Nanobody variants against a Roseobacteraceae arylsulfatase

The target was an arylsulfatase from Roseobacteraceae.

Target sequence: MVKITCLHTAQVHVDRFDGLFAAQGWDGALDHIVRPDLLARAQADGIEAVAEDLHTLLEGAEGVDAVLCTCSTLGPLVDRFDRPTVLRIDRPAMTAAAAYPDVLIAVCLESTRSASLALFEDCAKGTAAQAQVVICPAAWPHFEAGDMNAFYRQIAQSVGQAVIAAPQTACIVLAQASMQGAAMLLSDMGVPVLATPVLAVRQAIRIARQAPA

Starting nanobody, numbered sequentially rather than by an antibody scheme: QVQLVETGGGLVQPGGSLRLSCTASGFSISESIMNWVRQAPGKGLEWLSLIWSHIGTTSYADSVKGRFTISRDNAKNTLYLQMNSLQPDDTAVYFCARRLSILNYLDFRGFDHWGQGTQVTVSS

Modelled complex:
């Protein structure tokens, strides 16, 4: 049986990704590893503090047909592991965004800022595409408290202000999986608003089945 | 049928205040990006302010920041501009205008409906 493992740093993503894979018609095995301690340590001490632990987890999962790491903060470590079957959640969305000349990347965690921008620059290599990052202040505590409405509202307010300040914006990326629900509040942007989970789920399925791109 | 009607203009002394109103019909202002724009005698259009109600965001041109306040009353479907500390160079026809998206919000070609305007005269 073809098997995908999701590596999360928040419990809320288990049900979310079960639903997303089901909506994409996934009929293989799907399991979840949830390690909130890795995000907490990365936020406190930097991603190098968790590099060895993540490496060990990813090595232990090499027997599955694909691994999807749903935490954008850990993305650089996924890239460093450098396996074709191990996918960071934000790569498909950043690849799509690189087709636009002016991109606004929204994050809720300072620990994600540099990784998200670096990923975009990698995806945009050889193009004229440029990006700027907006931090959505005070949003993350609402996510941790489970107040998703306040979380999405704070994101939408921060993104709205950033777009007003940068009226040439041609594409918006919500760079953290937790942010997907804010896209509904941004429907009148007049530009694409890309969230990471659906594009990543589609790519993980393709990888696991070894289908051509 | 979409309509925007401005009221509240008039003559005021320098340093005075006025509140403009813009009553909308045929759509809900709570679902649109509403704007104030002015045109001084012999000049082009100048964007002043927007309110993006469902995000809860407002913005102002530097020329009016701190003196003008945009607001709305969704129950009356009415947009307001409170203008304080008025000076002679604020003399203009003031328009309310609607946008459906924020893209290039300073490009007046993206405003799909305009009111007829209301005259504000600040005379020394």

All structures and binding outcomes here were computed predictions, not laboratory measurements.

The first mutant was Glu31Thr+Trp52Leu. In the binder, Glu31 of CDR1 had no lasting contact, while Trp52 of CDR2 lay against target Gly160, Asp188 and Met189 and hydrogen-bonded to Asp188. Set against the starting design, its predicted binding was far superior, and it became the current lead. Thr31 grazed target Asp188, and Leu52 rested on Met189. Binder Ser53 and Ser101 gained hydrogen bonds to target Asp188 and the Gly190 backbone respectively, while binder His54 and Ile102 lost bonds to the target backbone. Removing a negative charge near Asp188, or a bulky ring, may have let the loops settle better, but neither change was tested alone.

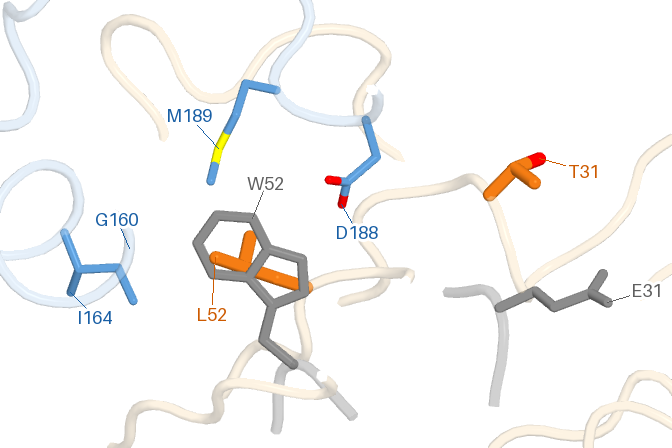
Trp52Leu and Glu31Thr, with old side chains gray, new ones orange, and target Gly160, Ile164, Asp188 and Met189 blue. Each close-up shows one of several predicted models, with close polar atoms joined by dashes; a bond that most other predictions lack is treated as absent in the text.

Ser59Arg replaced a CDR2 serine that sat against Ile164 on a target helix. Its affinity was estimated to be lower than that of the current lead. Arginine still touched Ile164, but a long, charged side chain probably suited this hydrophobic spot poorly.

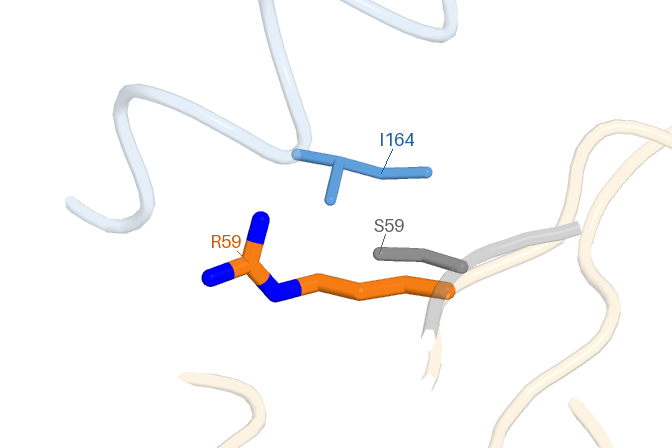
Ser59Arg beside target Ile164.

Ile55Leu+Thr57Val altered CDR2, where Ile55 contacted target Ala156 and Leu185, and Thr57 brushed Gln157, Gln161 and Ile164. Predicted affinity was roughly maintained, and the lead stayed as it was. Val57 settled against target Gln157 and Gln161, but Leu55 kept only Ala156, and binder Ser53 lost its bond to Asp188. Gains and losses may have cancelled.

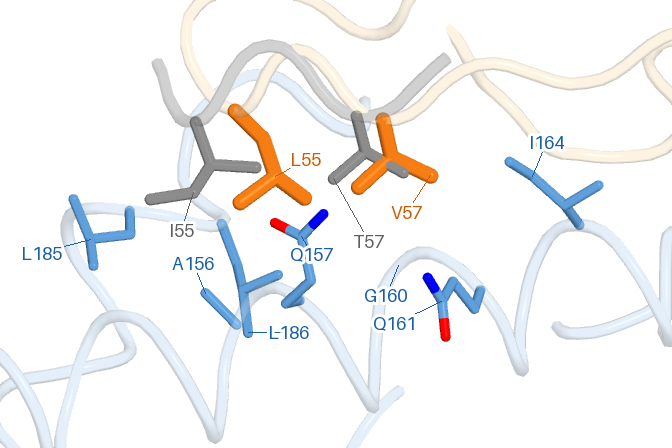
Ile55Leu+Thr57Val with target Ala156, Gln157, Gln161 and Leu185.

Ser59Met+Asn104Trp changed the serine beside target Ile164 and a CDR3 asparagine that bonded backbone to backbone with target Pro167. Expected affinity sank far below that of the current lead. The binder could not be placed reliably, so no contacts explained the drop, though either larger side chain might have crowded the interface.

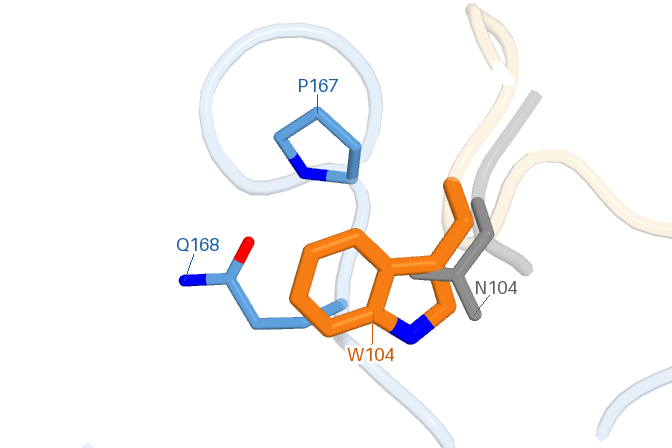
Asn104Trp, overlaid on the earlier design's pose, near target Pro167 and Gln168.

Ser59Ile put a branched, hydrophobic residue in place of the serine touching target Ile164. The prediction placed it far below the current lead. No dependable bound arrangement emerged. Although isoleucine matched its neighbor chemically, there was perhaps too little room for it.

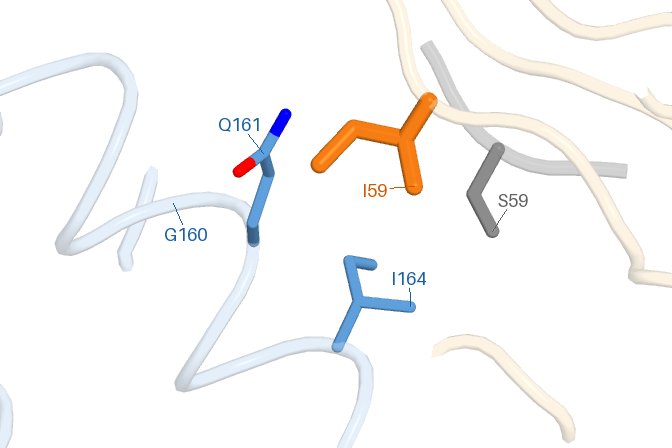
Ser59Ile with target Gly160, Gln161 and Ile164.

His54Arg changed a CDR2 histidine that leaned on target Leu185 and hydrogen-bonded to Ser187. With arginine swapped in, the nanobody ended up a stronger predicted binder and became the current lead. Arg54 kept the Leu185 contact and formed a salt bridge with target Asp188. Binder Thr31 and Thr57 drew closer to target Asp188 and Ile164 respectively, while Ser53 gave up its bond to Asp188. The charge pairing likely outweighed that loss.

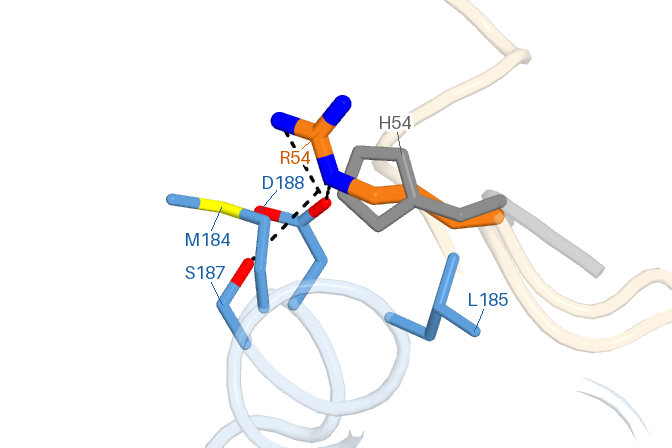
His54Arg among target Met184, Leu185, Ser187 and Asp188.

Leu100Phe+Ser101Gly+Tyr105Arg reworked CDR3. Leu100 had skimmed target Asp188 through Gly190, Ser101 had bonded to the Gly190 backbone, and Tyr105 had covered Ile164 and Pro167 while bonding to the Ile164 backbone. Compared with the current lead, modelled binding was far inferior. The complex was too uncertain to read contacts from. Losing the serine and tyrosine interactions was a plausible cause, but the changes could not be separated.

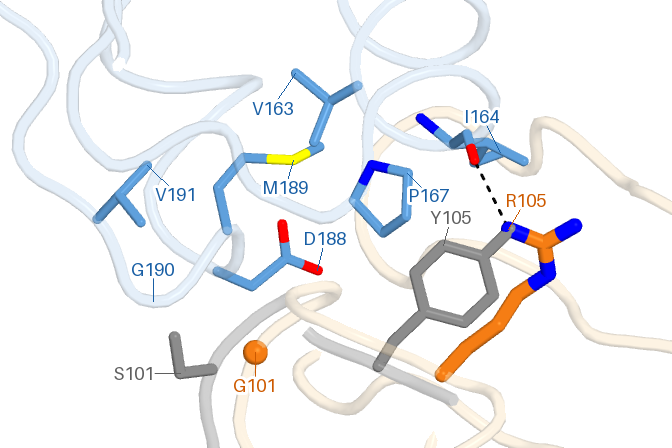
Tyr105Arg and Ser101Gly with target Ile164, Pro167 and Gly190.

Thr57Tyr enlarged a CDR2 residue that now rested on target Ile164. Its affinity was estimated to be close to that of the current lead, and it was not kept. Tyr57 spread over target Gly160, Gln161 and Ile164, but binder Leu52 lost touch with Ile164, so the ring may simply have traded contacts.

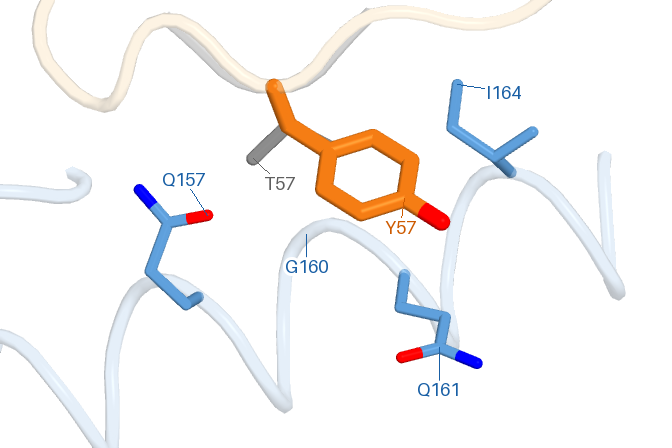
Thr57Tyr with target Gln157, Gly160, Gln161 and Ile164.

Tyr105Pro removed the CDR3 ring that lay across target Ile164 and Pro167 and bonded to the Ile164 backbone. Predicted affinity decreased sharply from that of the current lead. Pro105 reached only Pro167, and binder Leu50 also came away from Ile164, although Thr57 picked up target Gln161. The tyrosine probably anchored this edge of the site, and proline may also have strained the loop.

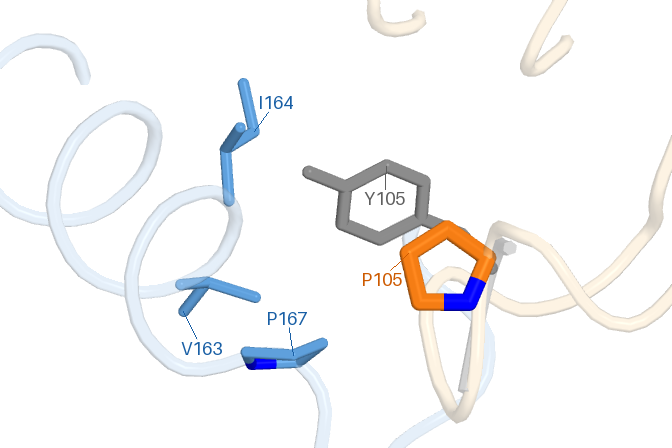
Tyr105Pro near target Val163, Ile164 and Pro167.

Thr57Val+Leu100Pro+Leu103Tyr spanned CDR2 and CDR3. Thr57 had touched target Ile164, Leu100 had skimmed Asp188 through Gly190, and Leu103 had contacted Gln168 and Ala170. Expected affinity rose above that of the current lead, and all three changes were carried forward. Val57 shifted onto target Gln157 and Gln161, Pro100 remained peripheral, and Tyr103 extended its coverage to Thr169. Broader aromatic packing or a stiffer CDR3 could have helped, but no change could be credited individually.

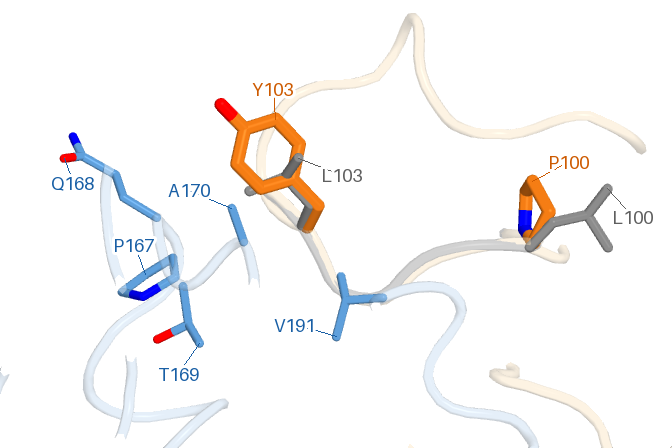
Leu103Tyr and Leu100Pro with target Gln168, Thr169, Ala170 and Val191.

Ser59Tyr placed a ring where the serine met target Ile164. The prediction ranked it far below the current lead. Tyr59 contacted target Gly160, Gln161 and Ile164 and bonded to the backbones of Gln157 and Gln161. However, contacts around target Asp188 rearranged, and binder Arg54 lost its salt bridge. The extra bulk apparently shifted the binder, in keeping with the other enlargements at position 59.

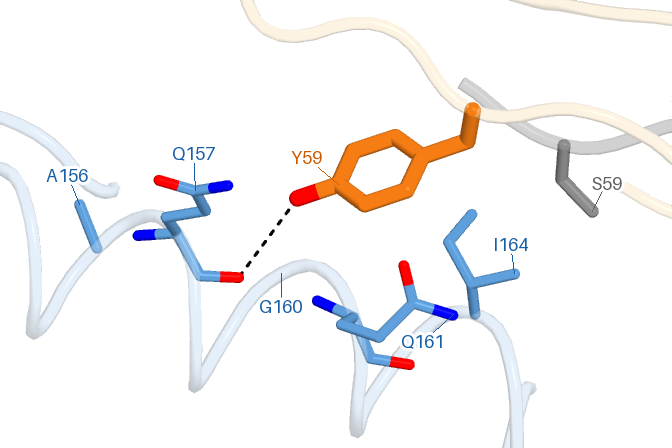
Ser59Tyr with target Gln157, Gly160, Gln161 and Ile164.

Thr31Met lengthened the CDR1 residue lying against target Asp188. With methionine in place, the nanobody was predicted to bind much like the current lead, which was retained. Met31 only grazed Asp188, and binder Arg54 exchanged its salt bridge for a hydrogen bond to the target Met184 backbone, which may have compensated.

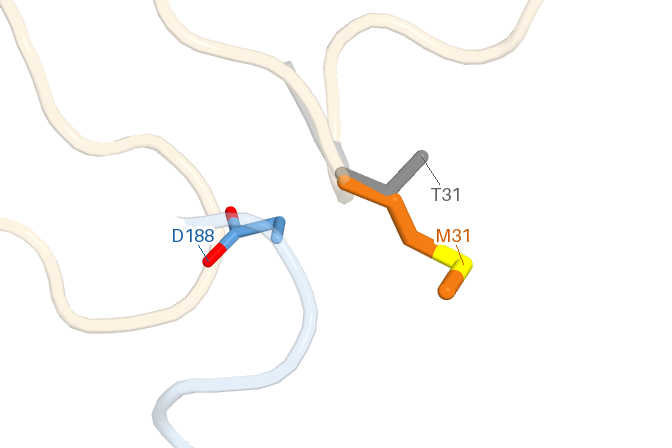
Thr31Met beside target Asp188.

Leu52Asp+Ile55Pro replaced hydrophobic CDR2 residues. Leu52 had touched target Gly160, Ile164 and Met189, while Ile55 had contacted Ala156 and Leu185 and bonded through its backbone to Gln157. Against the current lead, computed binding proved far inferior. No trustworthy placement was found. Burying a charge is generally costly and proline cannot donate a backbone hydrogen bond, so either change could have been responsible.

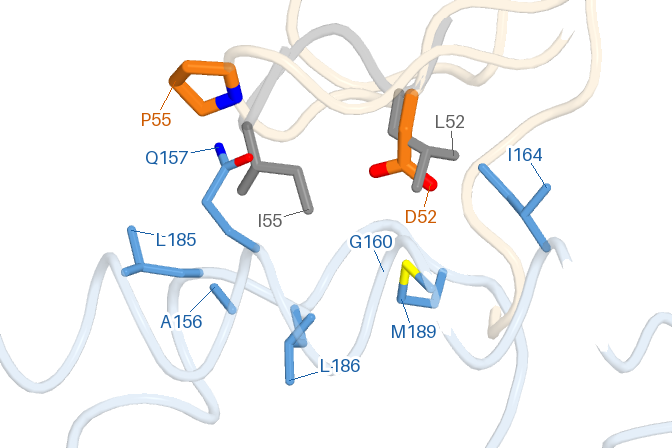
Ile55Pro and Leu52Asp, overlaid on the earlier design's pose, with target Ala156, Gln157, Ile164, Leu185 and Met189.

Asn104Ser shortened the CDR3 residue whose backbone bonded to that of target Pro167. Its estimated affinity was about that of the current lead, and it was not adopted. The bond persisted, presumably because it did not need the asparagine side chain.

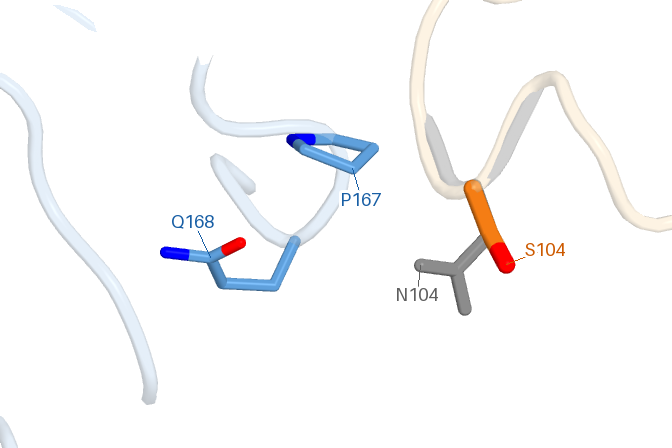
Asn104Ser beside target Pro167 and Gln168.

Thr31Ser+Ser101Arg+Tyr105Lys changed residues that met target Asp188, Gly190, and Ile164 with Pro167, respectively. Predicted affinity decreased relative to the current lead. Arg101 bonded to the target Thr169 backbone and touched Gly190 and Val191, but Ser31 hardly reached Asp188 and Lys105 made no lasting contact. Binder Ile102 slid from target Met189 and Val191 to Ile164, and Asn104 lost its backbone bond. This displacement of CDR3 probably outweighed the arginine's gains.

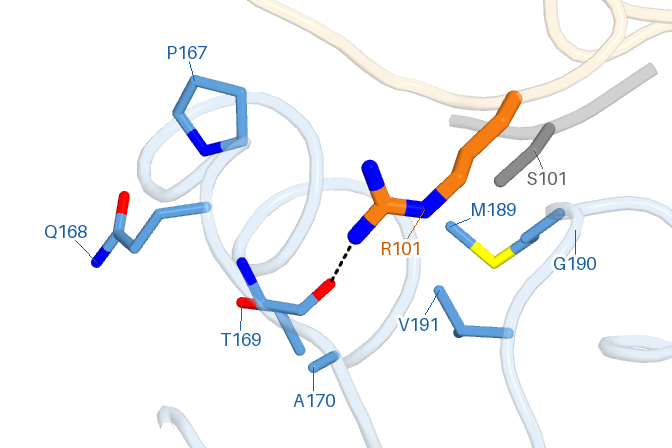
Ser101Arg with target Thr169, Gly190 and Val191.

The best design overall was Glu31Thr+Trp52Leu+His54Arg+Thr57Val+Leu100Pro+Leu103Tyr. It was predicted to bind far better than the start, with a confidently modelled interface.

Final sequence: QVQLVETGGGLVQPGGSLRLSCTASGFSISTSIMNWVRQAPGKGLEWLSLILSRIGVTSYADSVKGRFTISRDNAKNTLYLQMNSLQPDDTAVYFCARRPSIYNYLDFRGFDHWGQGTQVTVSS

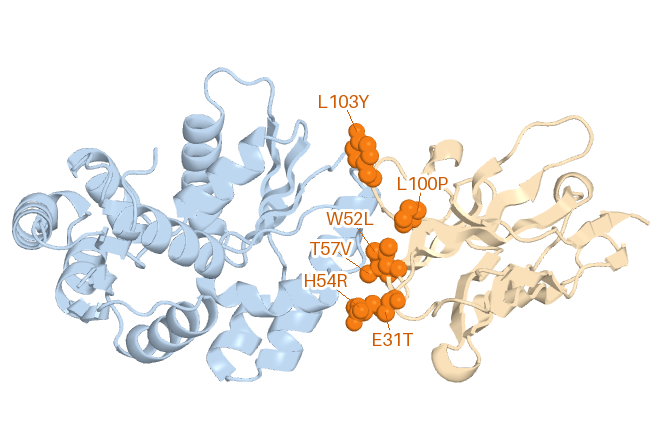
The whole final complex, with the target pale blue, the binder pale orange and side chains that differ from the start as orange spheres.

The predictions favored a binder that covered the hydrophobic surface around target Ile164, Leu185 and Met189, complemented the charge of Asp188, and hydrogen-bonded to nearby backbone. In CDR2 this meant aliphatic residues at 52 and 55, arginine at 54 and a small serine at 59. In CDR3 it meant Ser101 bonding to target Gly190, Ile102 against target Val163, Met189 and Val191, and tyrosine at 105. Pro100 and Tyr103 were supported only together with Val57.

Binder positions 31 and 57 tolerated different uncharged residues, and 104 accepted serine. The predictions disfavored every mutant that enlarged Ser59 or replaced Tyr105, as well as aspartate at 52 combined with proline at 55. Added contacts at one position brought no predicted benefit when they pulled the rest of a loop off the target.